Mutations in a nanobody against an Hpt domain-containing protein

The target is an Hpt domain-containing protein from unclassified Rhizobacter: MNFPKVTFDTRRALADFDGDADSIAKVLLAFLEDLDTGRTALEDAPARGRAAYAAVLHELANSLESIWCFDAGRRVREIERSCHGGEVLDTVLVQHEVTQLLEAAADGAREWLRQRFS

The starting nanobody, the first template, with each chain numbered sequentially from its first residue: DVQLVESGGGLVQPGGSLRLSCAYSGSYSSLFSIDWYRQAPGKERELVAGILPSAFASADSTNYADSVKGRFTISRDSAKNTVYLQMNSLKPEDTAVYYCNANVIVNGELEEYWGQGTQVTVSS

A model of the two together, with the target as the first chain:
């Protein structure tokens, strides 16, 4: 099974927090703690309409960027823009891709945190 | 309430095998890691193997102490909320009490939980 690879701008994270690794860790833990809520919102959103879907994608992109996962955040934001533009979306494929990006980011955040605690 | 219950310890001859189990009863959405530690008589507790659960099947991130690499395998069964430590090619120096350790995310911080331990004795 091939999993998407995501990257983290760790230099930007250190710059943003003036080298405070403990504060970076708290941001990563908050993302992980909120992950189920994000997955549920994503799962439910298509049934509530295109505006609700775009809003959920907007917040998920923000969450990915907040943990310095800019490549994944950018991809989710592209999908959000397609919602606003009225493009036809294959919801099954979009749900799959966004879910995989979130889970890859979660795995990467866990690995980043493990390196801090080991 | 998070509870960890170890099982599978026992007495085994050198070169033998055992499989330890750690049953986890807490919420899965907040689980950060499950690790195995061991403590031999007169020694400090040491990390043996750890697992970071992945949402992708078969993509769990694992790590091992150098002394057990190639002999021990950590794995999990998400359907049963159980983490296993398969111990092959056991040596007398593997004799220890083995403990399951979980880290759980609570309010943006990690909380640590320990099981009661299970004895592994490799007689020579």
């Amino acid at each position: 099974m091939n999993f998407p690879k995501v990257t983290f701008d760790t230099r930007r994270a250190l710059a943003d927090f003036d080298g405070d690794a403990d504060s970076i860790a708290k941001v990563l833990l908050a993302f992980l703690e909120d992950l189920d809520t994000g997955r549920t919102a994503l799962e439910d959103a298509p049934a509530r309409g295109r505006a609700a879907y775009a809003a959920v994608l907007h917040e998920l992109a923000n969450s990915l960027e907040s943990i310095w996962c800019f490549d994944a955040g950018r991809r989710v934001r592209e999908i959000e823009r397609s919602c606003h533009g009225g493009e036809v979306l294959d919801t099954v494929l979009v749900q799959h891709e966004v879910t995989q990006l979130l889970e890859a980011a979660a795995d990467g955040a866990r690995e980043w945190l493990r390196q801090r605690f080991s | 309430d998070v509870q960890l219950v170890e099982s599978g310890g026992g007495l085994v001859q050198p070169g033998g095998s055992l499989r330890l189990s750690c049953a986890y009863s807490g919420s899965y959405s907040s689980l950060f890691s499950i690790d195995w530690y061991r403590q031999a008589p007169g020694k400090e507790r040491e990390l043996v193997a750890g697992i970071l659960p992945s949402a992708f099947a078969s993509a769990d991130s694992t790590n091992y102490a150098d002394s057990v690499k190639g002999r021990f395998t950590i794995s999990r069964d998400s359907a049963k909320n159980t983490v296993y430590l398969q111990m092959n090619s056991l040596k007398p120096e593997d004799t220890a009490v083995y403990y399951c350790n979980a880290n759980v995310i609570v309010n943006g911080e990690l909380e640590e939980y320990w099981g009661q331990g299970t004895q592994v004795t490799v007689s020579s």

Every structure and every effect on binding described here is computed, taken from a structure prediction model and its scoring of the interface; nothing was measured.

1. The first mutant combines Ser29Gly in CDR1 with Ile105Ser and Leu110Ile in CDR3. It is predicted to bind far worse, so the template stays. In the template, Ser29 hydrogen-bonds to the target's Asp36, Ile105 sits against Leu29, Leu32 and Glu33, and Leu110 against Leu29 and Phe117. The model cannot place the mutant reliably, so its new contacts are unknown. A likely factor is that serine is too small and polar to replace isoleucine beside two leucines.

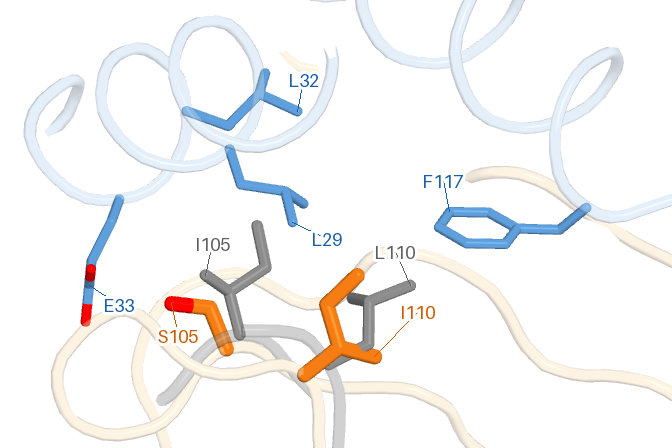
Ile105Ser and Leu110Ile near the target's Leu29, Leu32, Glu33 and Phe117, with the mutant laid onto the template's pose; old side chains are gray, new ones orange and target residues blue. Each close-up shows one of several predicted models, with close polar atoms joined by dashes; only those that persist from model to model count as bonds in the text.

2. Next come three CDR2 mutations: Leu52Val, Pro53Ile and Phe56Pro. Together they are computed to be strongly unfavorable, and the template is kept. Leu52 lies against the target's Arg110 and Arg114, Pro53 makes only marginal contact with Asp107 and Arg110, and Phe56 covers Phe3, Pro4, Gln100 and Glu103. The mutant's own pose is uncertain. Proline has no aromatic ring, which may leave Phe3 poorly covered.

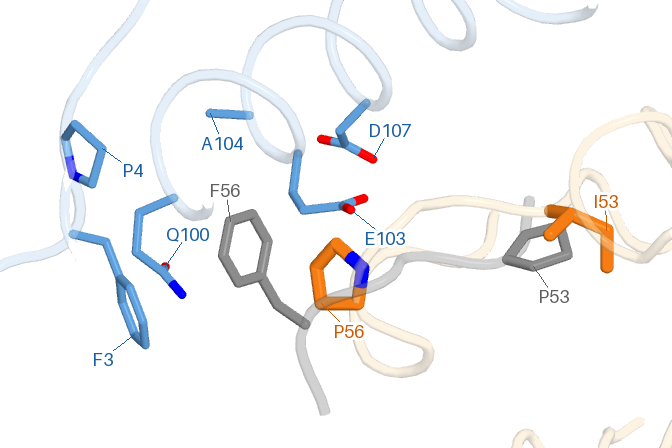
Phe56Pro and Pro53Ile near the target's Phe3, Pro4, Gln100, Glu103, Ala104 and Asp107.

3. A single CDR2 mutation, Ala55Asn, is tested alone. It is predicted to weaken binding, and the template does not change. Ala55 rests against the target's Glu103. Asparagine is larger and polar, and could in principle hydrogen-bond there, but the model gives no trustworthy position for it. The contacts therefore do not explain the loss.

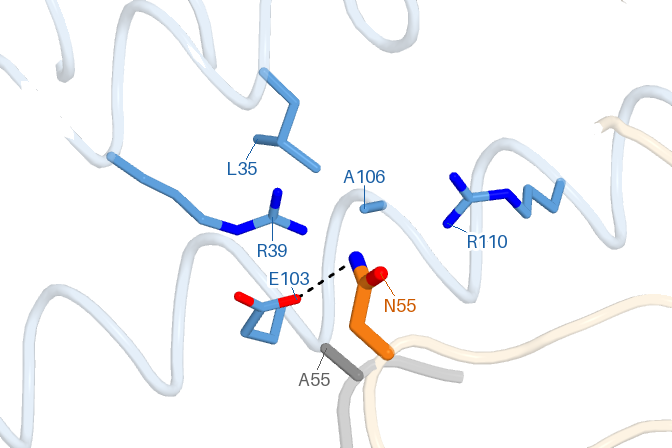
Ala55Asn near the target's Leu35, Arg39, Glu103, Ala106 and Arg110.

4. Ser30Arg, in CDR1, is also made alone. The mutant is predicted to bind worse than the template, which remains in place. Ser30 has no steady contact with the target, so no obvious interaction is given up. Arginine brings length and positive charge, but where it goes is unclear, and the contacts offer no explanation.

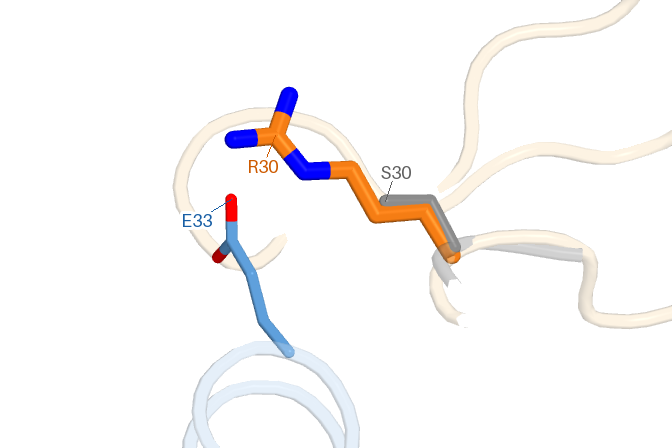
Ser30Arg near the target's Glu33.

5. Three CDR3 mutations follow: Asn107Val, Glu109Asp and Leu110Met. The combination is predicted to weaken binding strongly, so it is not carried forward. Asn107 makes a hydrogen bond to the target's Glu33 through its backbone, Glu109 lies at the edge of Lys26 and Leu29, and Leu110 packs against Leu29 and Phe117. No dependable pose shows what replaces these contacts. Aspartate keeps the negative charge but is shorter than glutamate, so it may reach Lys26 less well.

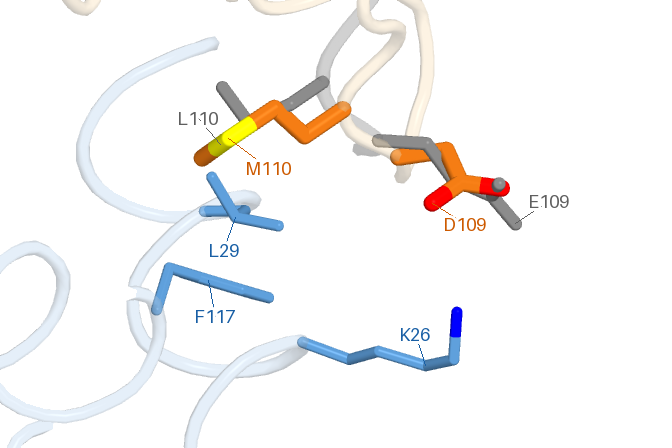
Leu110Met and Glu109Asp near the target's Lys26, Leu29 and Phe117.

6. This mutant joins Ser29Met in CDR1, Pro53Thr in CDR2 and Glu109Tyr in CDR3. Binding is predicted to be far worse, and the template stands. Ser29 hydrogen-bonds to the target's Asp36, while Pro53 and Glu109 make only slight contacts, with Asp107 and Arg110 and with Lys26 and Leu29 respectively. The new arrangement is not resolved with confidence. Tyrosine removes the negative charge near Lys26, which may contribute.

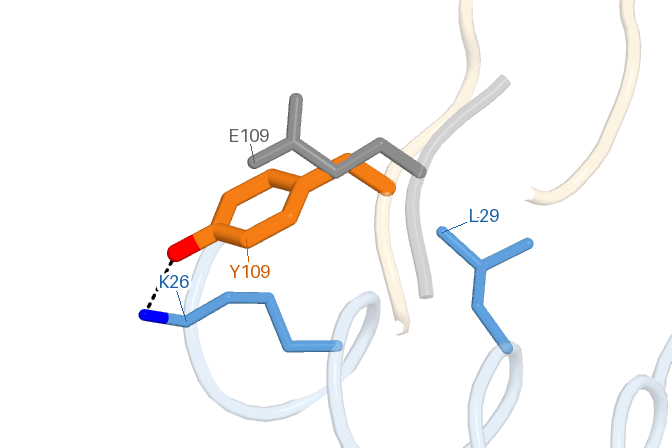
Glu109Tyr near the target's Lys26 and Leu29.

7. Leu52Val, Ala55Ser and Phe56Trp are introduced together in CDR2. They are computed to be unfavorable, leaving the template as it was. The template's Leu52 touches the target's Arg110 and Arg114, Ala55 touches Glu103, and Phe56 packs among Phe3, Pro4, Gln100 and Glu103. Tryptophan is aromatic like phenylalanine but bulkier, so it may not fit the same space. The uncertain pose cannot confirm this.

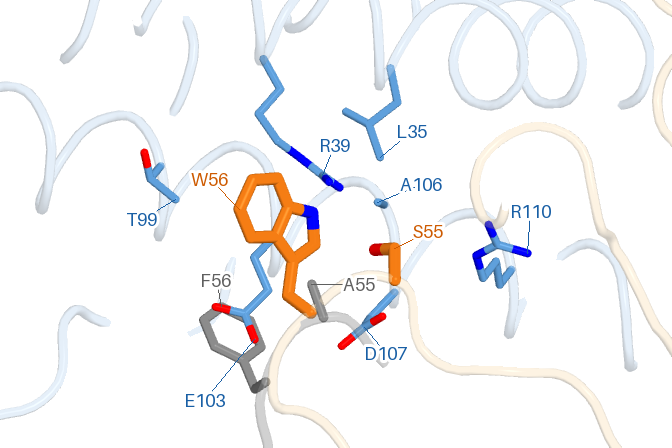
Phe56Trp and Ala55Ser near the target's Leu35, Arg39, Thr99, Glu103, Ala106, Asp107 and Arg110.

8. Ala57Trp is a single mutation in CDR2. It is predicted to weaken binding strongly, and the template is retained. Ala57 makes no steady contact with the target, so the problem is probably what is added rather than what is lost. Tryptophan is far larger than alanine and may crowd its surroundings, although the mutant's pose is too uncertain to show it.

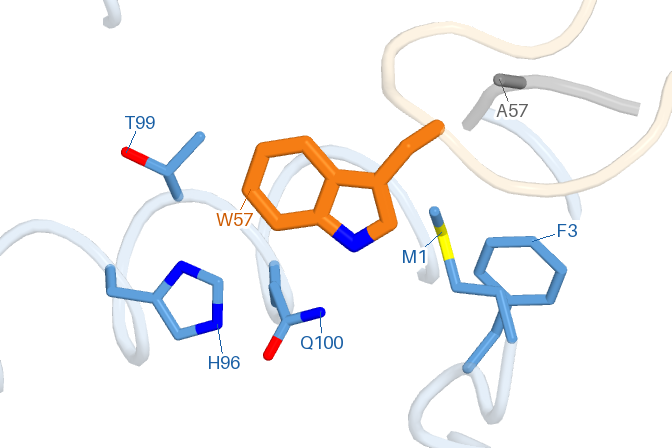
Ala57Trp near the target's Met1, Phe3, His96, Thr99 and Gln100, with the mutant laid onto the template's pose.

9. CDR2 now receives Leu52Val, Pro53Gly and Phe56Met. The mutant is predicted to bind far worse, and the template is unchanged. The positions are familiar: Leu52 against the target's Arg110 and Arg114, Pro53 at the margin of Asp107 and Arg110, and Phe56 over Phe3, Pro4, Gln100 and Glu103. Methionine is hydrophobic but not aromatic, which may make it a poorer partner for Phe3. The new contacts cannot be read.

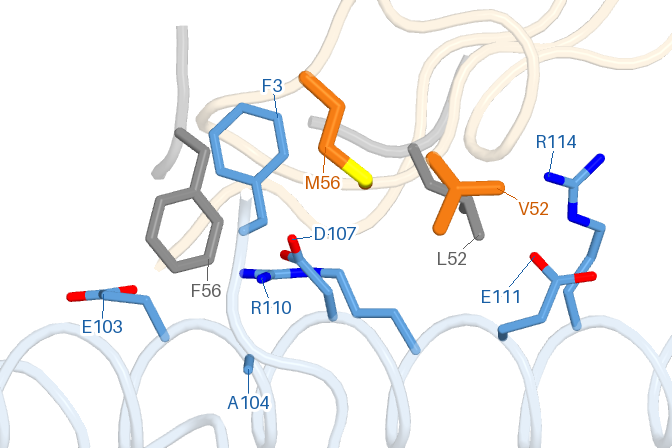
Phe56Met and Leu52Val near the target's Phe3, Glu103, Ala104, Asp107, Arg110, Glu111 and Arg114, with the mutant laid onto the template's pose.

10. Leu52Ala and Ser54Gly in CDR2 are paired with Ile105Gly in CDR3. This set is computed to be strongly unfavorable, so the template remains. Leu52 packs on the target's Arg110 and Arg114, Ser54 hydrogen-bonds to Asp107, and Ile105 fills space beside Leu29, Leu32 and Glu33. All three replacements are smaller, so lost contact area is a reasonable suspect, though the model does not settle on a pose.

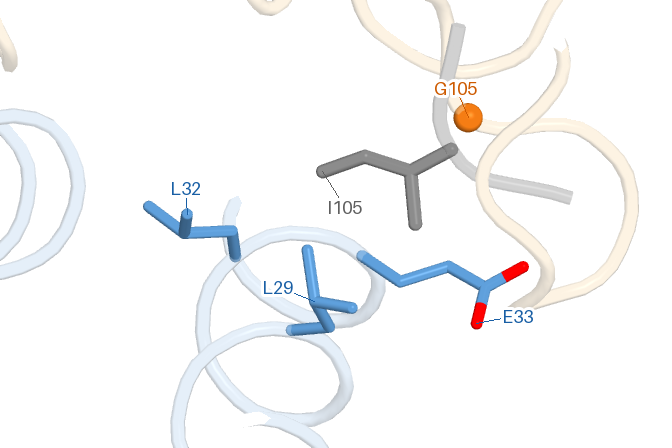
Ile105Gly near the target's Leu29, Leu32 and Glu33, with the mutant laid onto the template's pose.

11. Ala55Asn in CDR2 is combined with Val104Lys and Gly108Ala in CDR3. The mutant is predicted to bind far better and becomes the new template. Asn55 now hydrogen-bonds to the target's Glu103 while still packing on it. Ala108 keeps the backbone hydrogen bond to Glu33 that Gly108 made, and its added methyl group may help by touching Ala30. Lys104, like Val104, has no steady contact, and Ser29 loses its hydrogen bond to Asp36. Ala55Asn alone was predicted to weaken binding, so the gain seems to depend on its companions, but their shares are not separated.

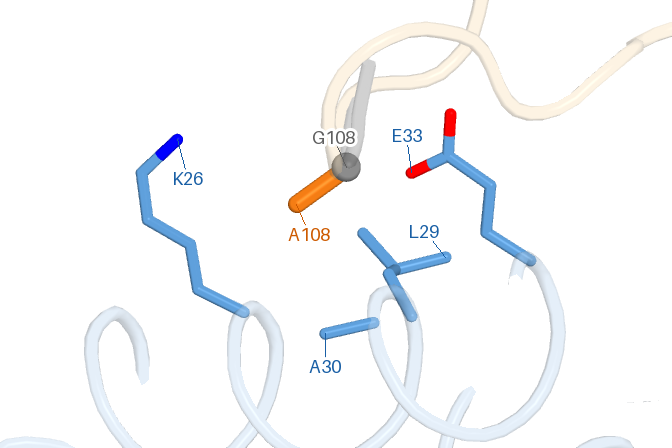
Gly108Ala near the target's Lys26, Leu29, Ala30 and Glu33.

12. Ser54Gly, Asn55Ser and Phe56Ser alter three neighbors in CDR2. They are predicted to weaken binding, and the template is kept. Gly54 loses the hydrogen bond to the target's Asp107. Ser55 gives up the one to Glu103 but gains hydrogen bonds to Asp107. Ser56 loses all of Phe56's packing on Phe3, Gln100, Glu103 and Ala104, perhaps because serine is small and polar. Elsewhere, Ser29 regains its bond to Asp36, while Phe32 gives up Leu32 and Arg110 for Phe117.

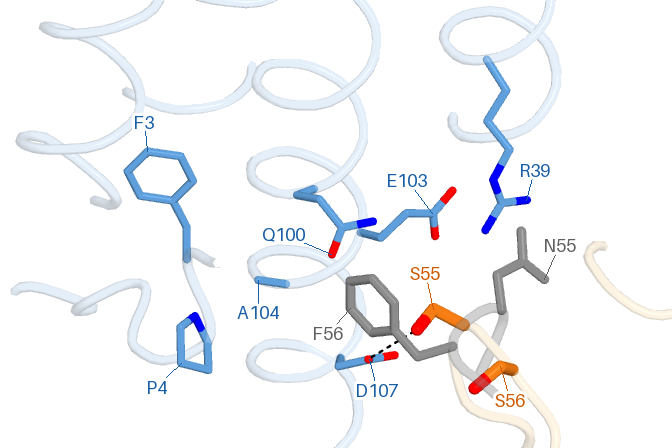
Asn55Ser and Phe56Ser near the target's Phe3, Pro4, Arg39, Gln100, Glu103, Ala104 and Asp107.

13. Phe32Tyr in CDR1 accompanies Leu52Pro and Ser54Val in CDR2. Binding is predicted to be far worse, so the template does not move. Phe32 packs on the target's Leu32, Arg110 and Leu113, Leu52 on Arg110 and Arg114, and Ser54 hydrogen-bonds to Asp107. Valine's side chain cannot form that hydrogen bond, a plausible part of the loss. The mutant's placement is unreliable.

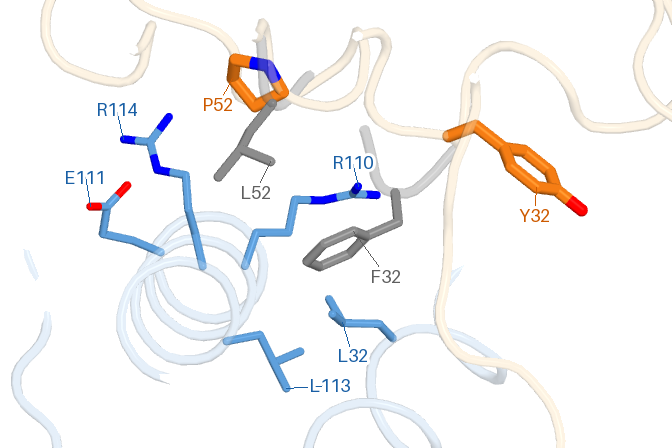
Phe32Tyr and Leu52Pro near the target's Leu32, Arg110, Glu111, Leu113 and Arg114, with the mutant laid onto the template's pose.

14. Ile105Met, in CDR3, is made alone. It is computed to be strongly unfavorable, and the template stays. Ile105 packs on the target's Leu29, Leu32 and Glu33. Methionine is also hydrophobic, so greasiness alone does not appear sufficient here; its longer, unbranched shape may suit the site less well. No confident new contacts are available to test this.

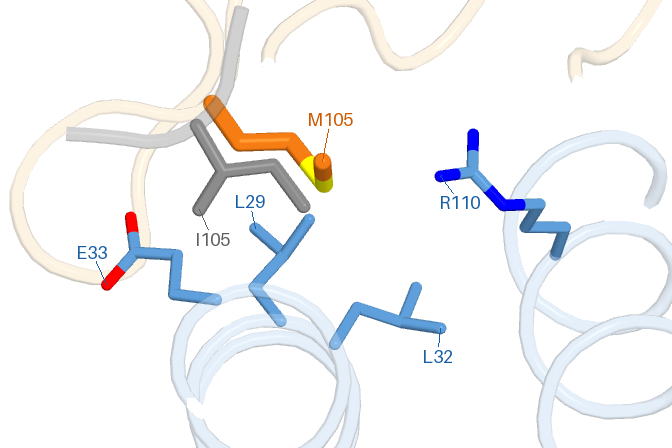
Ile105Met near the target's Leu29, Leu32, Glu33 and Arg110.

15. Ala57Pro is a single mutation in CDR2. It is predicted to strengthen binding, and the mutant becomes the new template. Ala57 has no steady contact with the target, whereas Pro57 packs on Phe3. Proline is somewhat larger than alanine and still nonpolar, which may suit this aromatic neighbor.

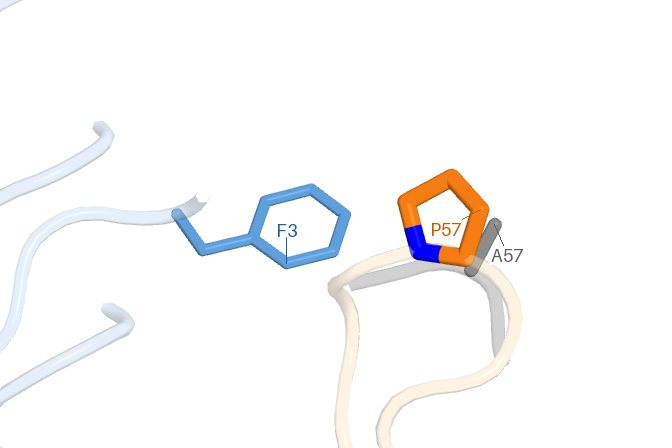
Ala57Pro near the target's Phe3.

16. Ser30Arg in CDR1, Leu52Val in CDR2 and Glu112Ser in CDR3 are made together. The mutant is predicted to bind better and replaces the template. Arg30 now hydrogen-bonds to the backbone of the target's Glu33 and packs on that residue, a pairing that opposite charges may favor. Val52 keeps Leu52's contacts with Arg110 and Arg114, and position 112 has no steady contact before or after. Asp35 gains a salt bridge with Arg114, while Leu31 loses a backbone hydrogen bond to Arg110 and Ser61 loses hydrogen bonds to Glu111 and Arg114. Ser30Arg alone weakened predicted binding to the starting design, so its effect may depend on context; no mutant here isolates it.

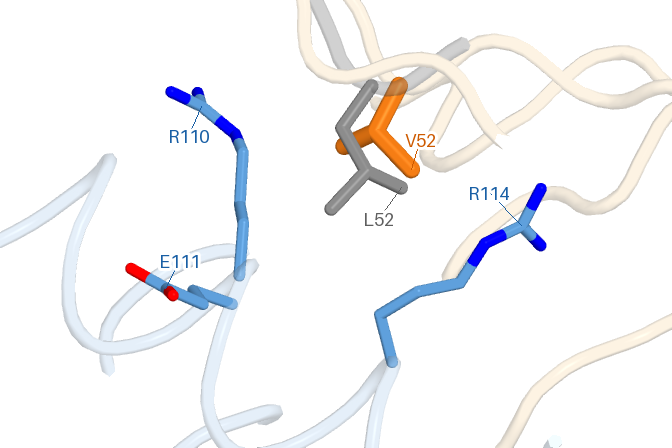
Leu52Val near the target's Arg110, Glu111 and Arg114.

The last mutant is the overall best, predicted to bind far better than the starting nanobody. It carries Ser30Arg, Leu52Val, Ala55Asn, Ala57Pro, Val104Lys, Gly108Ala and Glu112Ser: DVQLVESGGGLVQPGGSLRLSCAYSGSYSRLFSIDWYRQAPGKERELVAGIVPSNFPSADSTNYADSVKGRFTISRDSAKNTVYLQMNSLKPEDTAVYYCNANKIVNAELESYWGQGTQVTVSS

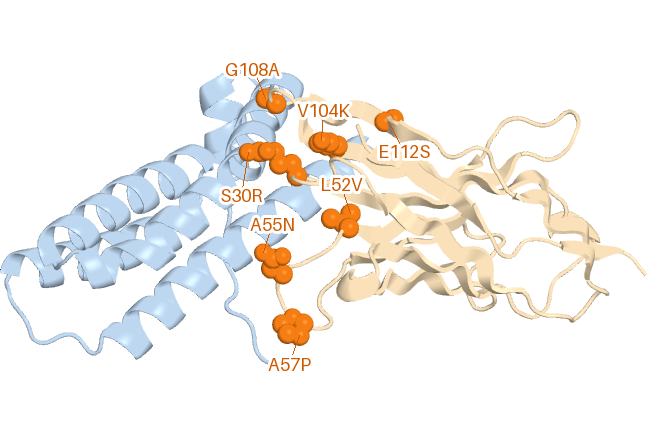
The whole final complex, with the target in pale blue, the binder in pale orange and the side chains that differ from the starting design as orange spheres.

What this target wants from a binder, according to the predictions, is a hydrophobic core with well-matched polar contacts around it. The binder's Phe32, Ile105 and Leu110 serve the patch formed by the target's Leu29, Leu32, Leu113 and Phe117. Ile105 has the clearest support: methionine alone is strongly unfavorable, and serine and glycine fail in combinations. Replacements at 32 and 110 also fail, but only in company.

Near the target's Phe3, the predictions favor phenylalanine at 56 and proline at 57. Proline, tryptophan, methionine and serine at 56 all appear in losing combinations, while tryptophan at 57 is strongly unfavorable by itself. Position 52 needs a modest hydrophobic side chain against Arg110 and Arg114; valine appears in both losing and winning sets, so its own effect is unresolved.

Around this core, the final model pairs Arg30 with Glu33, Asp35 with Arg114, Ser54 with Asp107, Asn55 with Glu103 and Glu109 with Lys26. Keeping a hydrogen-bonding side chain at 54 and a glutamate at 109 is sensible, though their replacements were never tested alone. Arginine at 30 and asparagine at 55 look useful only in the right context, since each is unfavorable alone in the starting design. Alanine at 108 is compatible with the backbone hydrogen bond to Glu33. The hydrogen bond from Ser29 to Asp36 seems dispensable, as the best design lacks it. The main things to avoid are oversized side chains at 57 and any of the tested substitutes for isoleucine at 105.